# Fitting a minibinder to a charged helical face of a STAS/SEC14 protein

The site on this STAS/SEC14 domain-containing protein from Halobacteroidaceae poses a problem of mixed chemistry. One helix displays aromatic and aliphatic side chains among lysines and arginines, while its neighbour presents aspartates and neutral polar groups. A binder has to cover the hydrophobic surface without stripping water from charges it cannot pair.

Target sequence: MYKLTNKEEFIVVTGNDIIDEVESKAICRKINELLEFEVGNNSLLLDVRGVNLNDSQFDIFIQYLSKIKVKRISIVLPELVNKFKFRLWKRKYKNYAEIEQFMTLEEAQNWLKKG

Starting design, a helical minibinder of 71 residues: SKYYKNLTKEEQLSLIEIQIAQFKKDGAEIAAKFAEELYNEVEKEGATEELVKYVGDLTEDFDEYMEVKNN

All structures and effects described here come from a prediction model, and real binding may differ. Each design is compared with the parent sequence, meaning the best one so far. Target residues are marked as such; all others belong to the binder.

## 1. F23→W

Predicted binding is essentially unchanged by F23→W. The phenylalanine, on helix 1, rests against target F84 and L88. The model cannot place the tryptophan design reliably, so whether the larger ring fits remains uncertain, and the parent sequence stands.

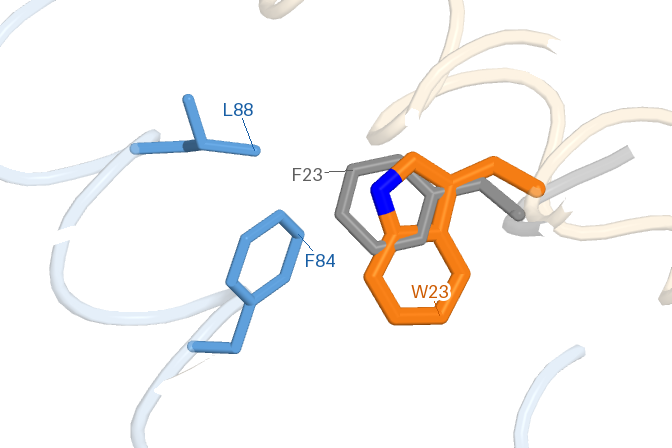
F23→W beside target F84 and L88, with the old side chain gray, the new one orange and target residues blue. These views use one predicted model apiece and draw its polar contacts as dashes; the discussion ignores those that don't recur across predictions.

## 2. L38→A

L38→A comes out behind in the prediction and is dropped. This helix 2 leucine only grazes target R91, and the alanine design has no dependable pose, so contacts do not explain the loss. The leucine may help support the binder's own fold.

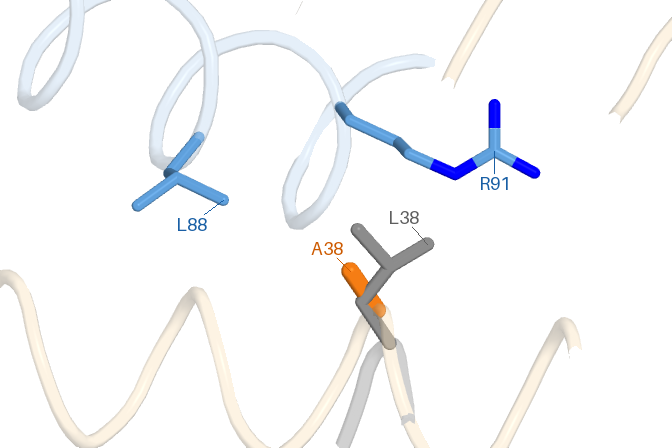
L38→A laid onto the parent's pose, with target L88 and R91.

## 3. E29→P

E29→P is expected to enhance affinity and enters the parent sequence. At the start of helix 2, the glutamate's backbone hydrogen-bonds to target D59. Proline makes little contact there, but A31 gains a backbone hydrogen bond to that aspartate, A28 packs against it, and D26 meets target D55. The salt bridge from E64 to target K83 is lost.

Proline suits the first turn of a helix, whose free backbone NH groups are natural partners for a carboxylate. It probably steadies this turn while removing a negative charge near target D59.

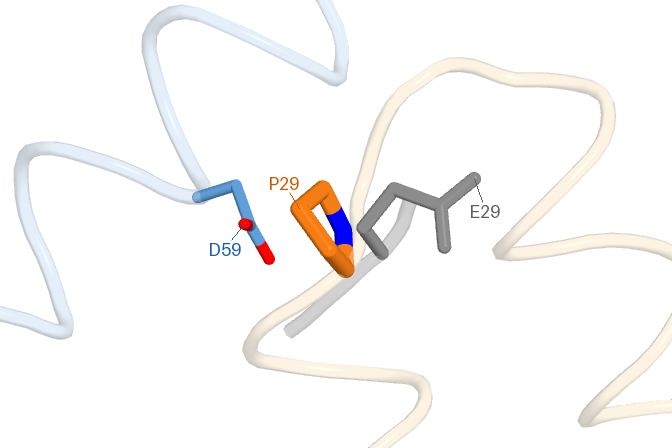
E29→P next to target D59.

## 4. E64→Q

E64→Q is predicted to be tolerated, with no gain, and is not kept. The helix 3 glutamate lies against target L80, which glutamine only brushes, and F34 loses touch with target I62. Neither the charge nor these contacts seem to matter much here.

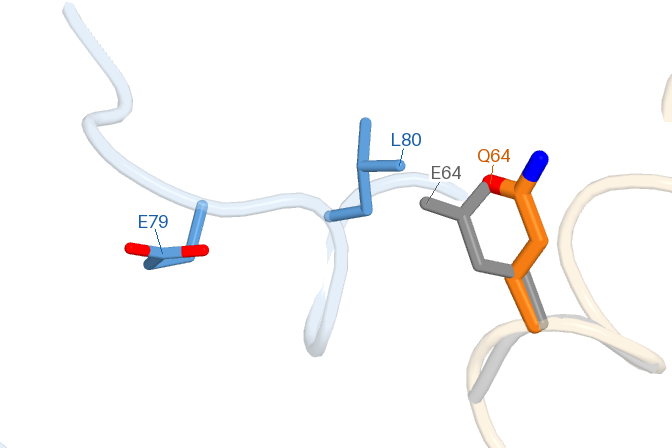
E64→Q with target E79 and L80.

## 5. F23→M

With F23→M, predicted binding is improved, and the change is carried forward. Methionine covers target F84 and L88, as phenylalanine does, and the differences appear elsewhere. A31 now reaches target K85, A35 target L88, and D57 target R87, while E64 leaves target L80. A slimmer, flexible side chain plausibly lets the other helices settle closer to the target.

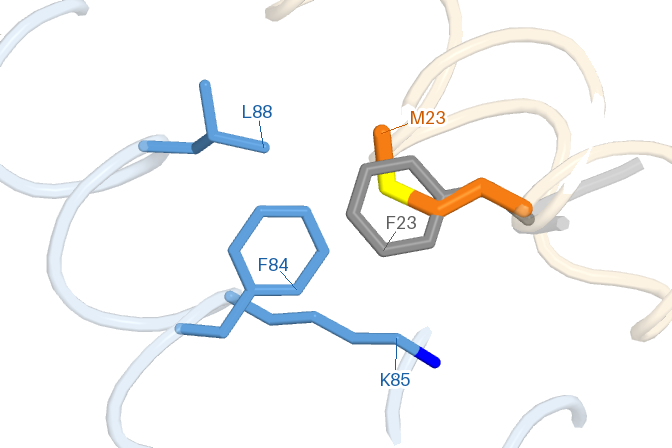
F23→M among target F84, K85 and L88.

## 6. V68→A

V68→A finishes about level in the prediction, so valine stays. Neither side chain makes a persistent target contact from this position late in helix 3, which fits the neutral result.

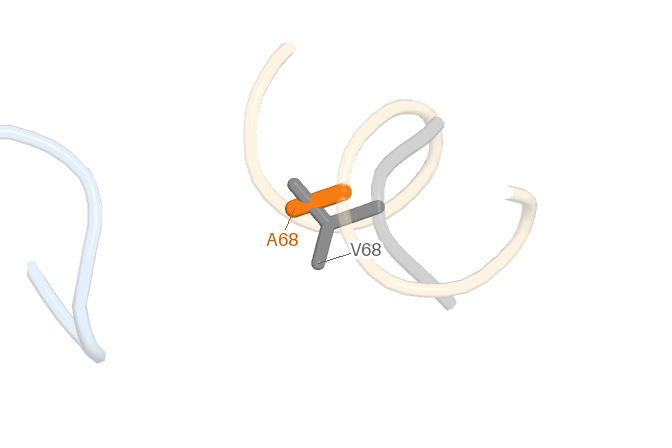
V68→A, with no target residue near enough to draw.

## 7. A28→N

The A28→N design is inferior by the score and is set aside. In the loop before helix 2, alanine sits against target D59. Asparagine instead contacts target D55 and hydrogen-bonds to target K85. Meanwhile, I30 loses its backbone bond to target D59, and M23 loses target L88. The new polar contact apparently fails to repay the disturbance, even though D26 also moves away from the like charge of target D55.

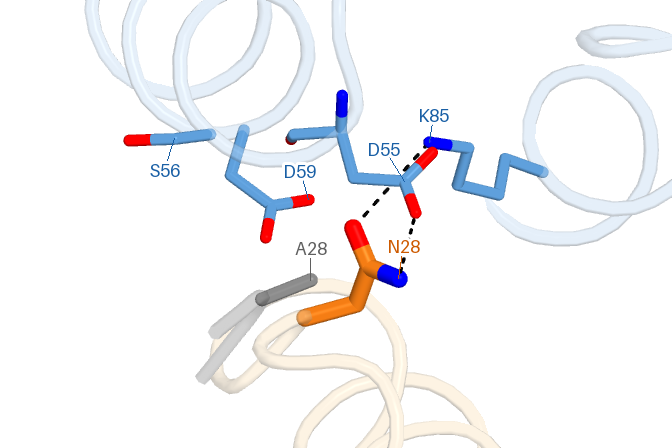
A28→N with target D55, S56, D59 and K85.

## 8. A31→R

A31→R is predicted to be severely damaging. The helix 2 alanine, which is retained, nestles against target K85 while its backbone bonds to target D59. No reliable pose emerges with arginine. Most likely the long cation has no room where the backbone approaches so closely, and a neighbouring lysine would make it less welcome still.

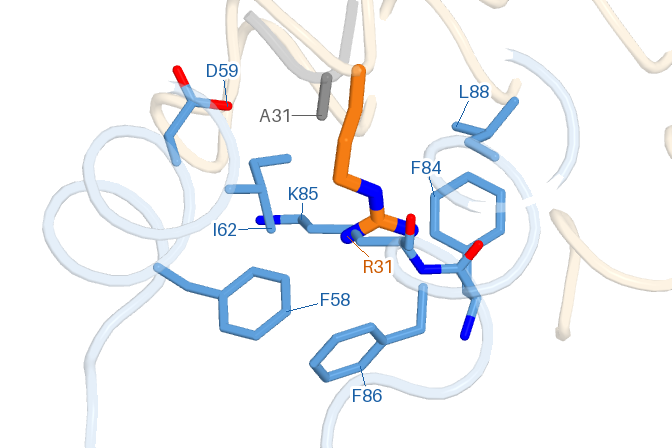
A31→R laid onto the parent's pose, with target F58, D59, I62, F84, K85, F86 and L88.

## 9. A35→R

Predicted binding is sharply reduced by A35→R, and the change is discarded. One turn further along helix 2, the alanine methyl touches target L88. The arginine complex cannot be modelled with confidence, but burying a bulky, charged group against a leucine is a likely source of trouble.

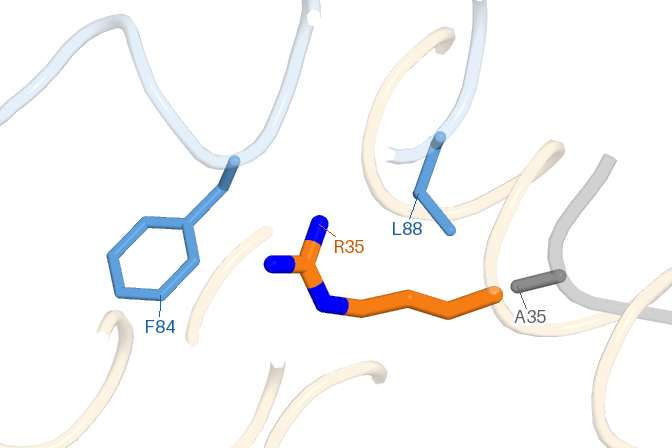
A35→R beside target F84 and L88.

## 10. E41→G

E41→G leaves predicted binding about where it is and is not adopted. Glycine gives up the salt bridge from helix 2 to target R91, while L38 gains packing on that arginine. The new contact may compensate, or the bridge may be worth little, as exposed ion pairs often are.

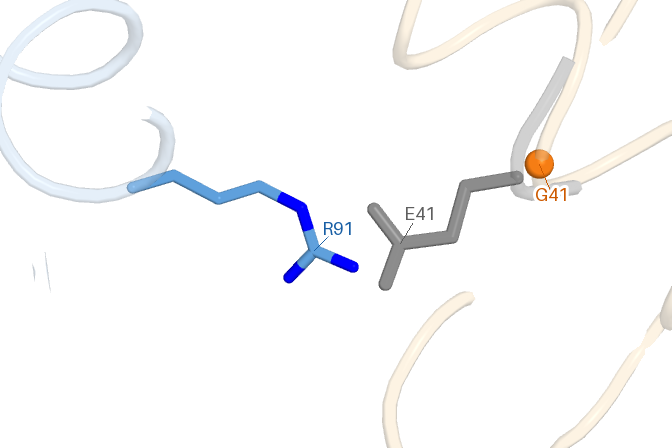
E41→G with target R91.

## 11. D61→H

D61→H falls far behind in the prediction, so aspartate remains. From helix 3, D61 packs against target K83 and F84 and forms salt bridges with target K83 and R87. The histidine design has no trustworthy pose. A larger, mostly neutral ring presumably cannot replace a compact carboxylate among these cations.

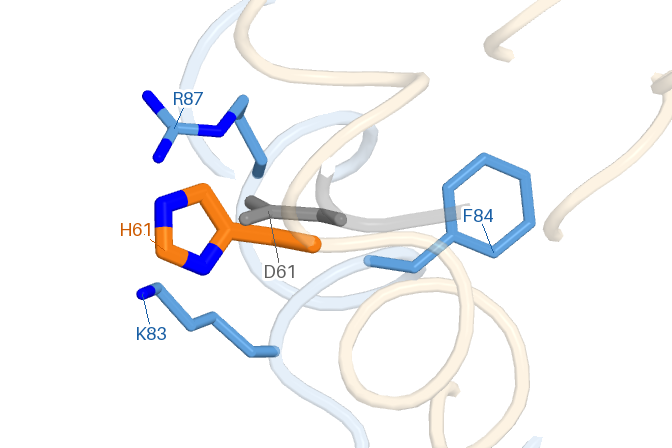
D61→H laid onto the parent's pose, with target K83, F84 and R87.

## 12. A28→D/P29→N

Together, A28→D/P29→N are expected to reduce affinity, and neither is kept. D28 gains a salt bridge to target K85 but sits near the like charges of target D55 and D59. N29, like proline, hardly meets target D59. The backbone bonds from I30 and A31 to that aspartate disappear, as does M23's contact with target L88. The two changes cannot be separated, although the disruption resembles that of A28→N.

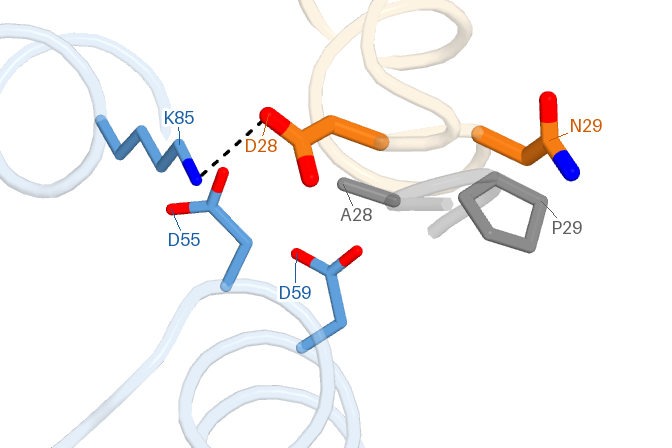
A28→D/P29→N with target D55, D59 and K85.

## 13. I30→Y/F34→L

I30→Y/F34→L comes out ahead in the prediction and becomes the parent sequence. Both positions lie on helix 2. Isoleucine packs against target D59 and Q63. Tyrosine keeps the backbone bond to target D59, lies across target I62 and Q63, and hydrogen-bonds to target S66 and Y93.

Leucine retains phenylalanine's contacts with target L88, W89 and K92 but releases target I62 and Y93, which tyrosine now engages. Elsewhere, M23 trades target L88 for target K85, and Y65 leaves target F84. The smaller residue at 34 may make room for the larger one at 30, but this result belongs to the pair.

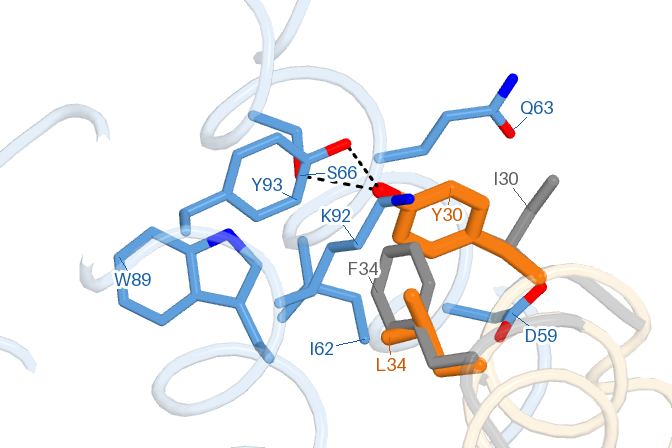
I30→Y/F34→L with target D59, I62, Q63, S66, W89, K92 and Y93.

## 14. D26→G

By the score, D26→G is comparable to the parent sequence, which stays. The aspartate at the end of helix 1 presses against target D55 despite their shared charge, whereas glycine scarcely reaches it. Y30 also loses its hydrogen bond to target Y93. Relief of repulsion may roughly offset the lost contacts.

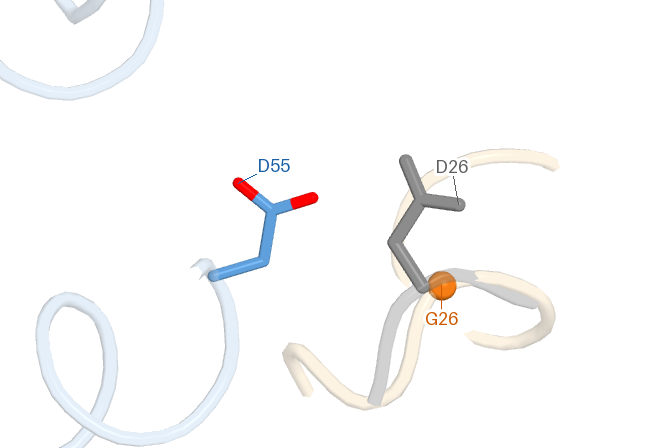
D26→G next to target D55.

## 15. Y30→Q

Predicted binding is reduced with Y30→Q, so tyrosine is retained. Glutamine preserves the backbone bond to target D59 and packs against target D59, I62 and Q63, but lacks the hydrogen bonds to target S66 and Y93. A regained salt bridge from D61 to target K83 does not make up the difference. With L34 in place, tyrosine itself appears to contribute, probably through its rigid ring and the reach of its hydroxyl.

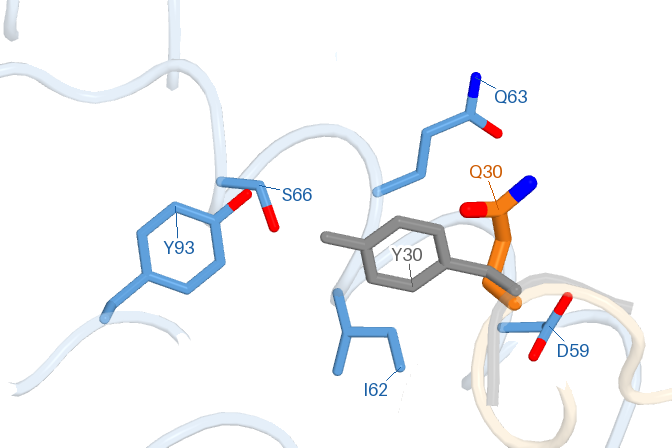
Y30→Q with target D59, I62, Q63, S66 and Y93.

## 16. Y30→Q/Y65→R

Y30→Q/Y65→R is far inferior by the score and is dropped. In the parent sequence, Y65 on helix 3 hydrogen-bonds to target D55 and lies against target D55 and K85. The new design cannot be placed with confidence. Its loss exceeds that of Y30→Q alone, suggesting that arginine adds harm in this background, perhaps by replacing a ring with a positive charge beside target K85.

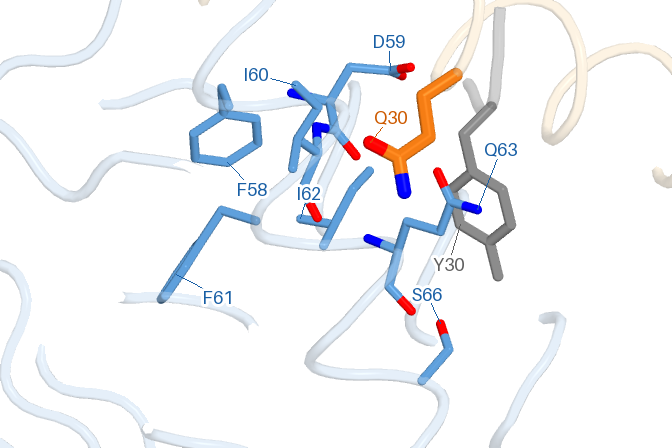
Y30→Q from this design, laid onto the parent's pose, with target F58, D59, I60, F61, I62, Q63 and S66.

## 17. D61→N

D61→N is expected to reduce affinity greatly and is not kept. Here the aspartate contacts target K83 and F84 and pairs with target R87. Asparagine has almost the same shape, yet yields no reliable pose. Taken with the histidine result, this points to the negative charge as the important property.

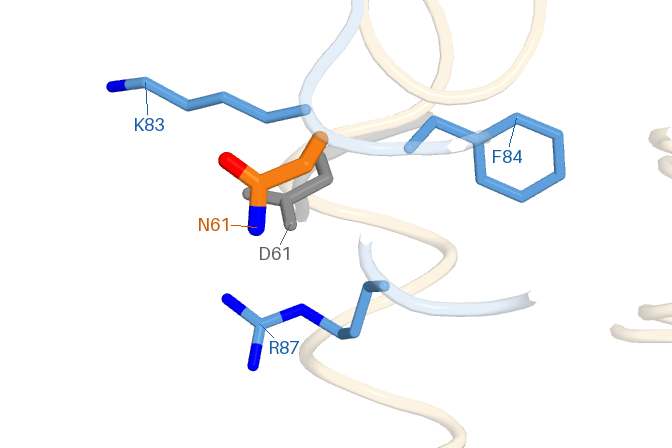
D61→N laid onto the parent's pose, with target K83, F84 and R87.

## 18. E50→W/D61→W

E50→W/D61→W, both on helix 3, is predicted to be highly damaging and is rejected. W50 packs against target R91 in place of a salt bridge, while W61 loses the aspartate's contacts and finds no lasting ones. The binder shifts, separating A35 from target L88 and L58 from target R87. Losing the charge at 61 could account for this, so the effect of W50 alone is unknown.

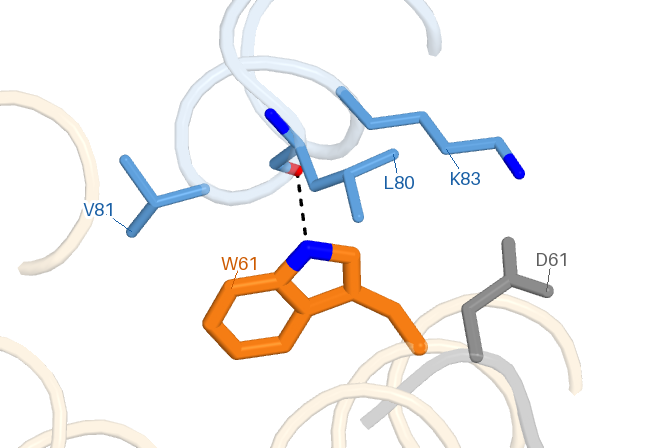
D61→W with the old binder laid onto the new pose, showing target L80, V81 and K83.

## What the predictions favor at this site

The best overall is design 13, which carries F23→M/E29→P/I30→Y/F34→L. It comes out far ahead of the start in the prediction, with a confidently modelled interface.

Final sequence: SKYYKNLTKEEQLSLIEIQIAQMKKDGAPYAAKLAEELYNEVEKEGATEELVKYVGDLTEDFDEYMEVKNN

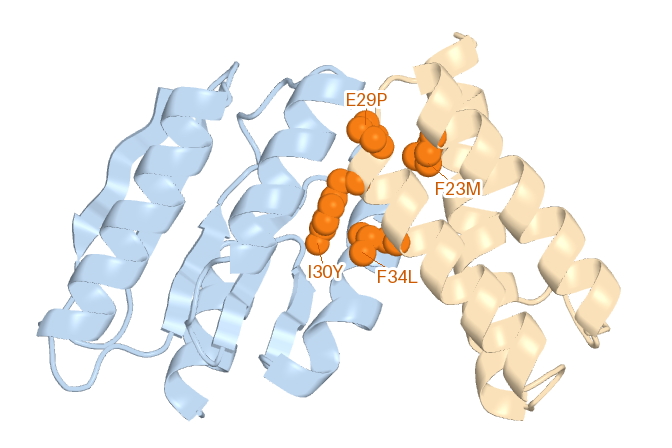
The final complex, with the target pale blue, the binder pale orange and side chains that differ from the start as orange spheres.

The predictions favor close hydrophobic packing around target F84 and L88, with flexible methionine at 23 and small alanines at 31 and 35, where arginine is heavily penalized. Y54, L58 and F62 also cover this target helix, although no design tests them.

At target D59, they favor backbone hydrogen bonds from the start of helix 2, with alanine at 28 and proline at 29. Both designs with a larger, polar residue at 28 disturb that arrangement. Tyrosine at 30, accompanied by leucine at 34, extends the interface to target S66.

Among the charges tested, aspartate at 61, facing target K83 and R87, appears to matter most, since every design lacking it falls far behind. The acids at 26, 41 and 64 can each be replaced at little predicted cost. The predictions also argue against trimming L38 to alanine and, less directly, against arginine in place of Y65.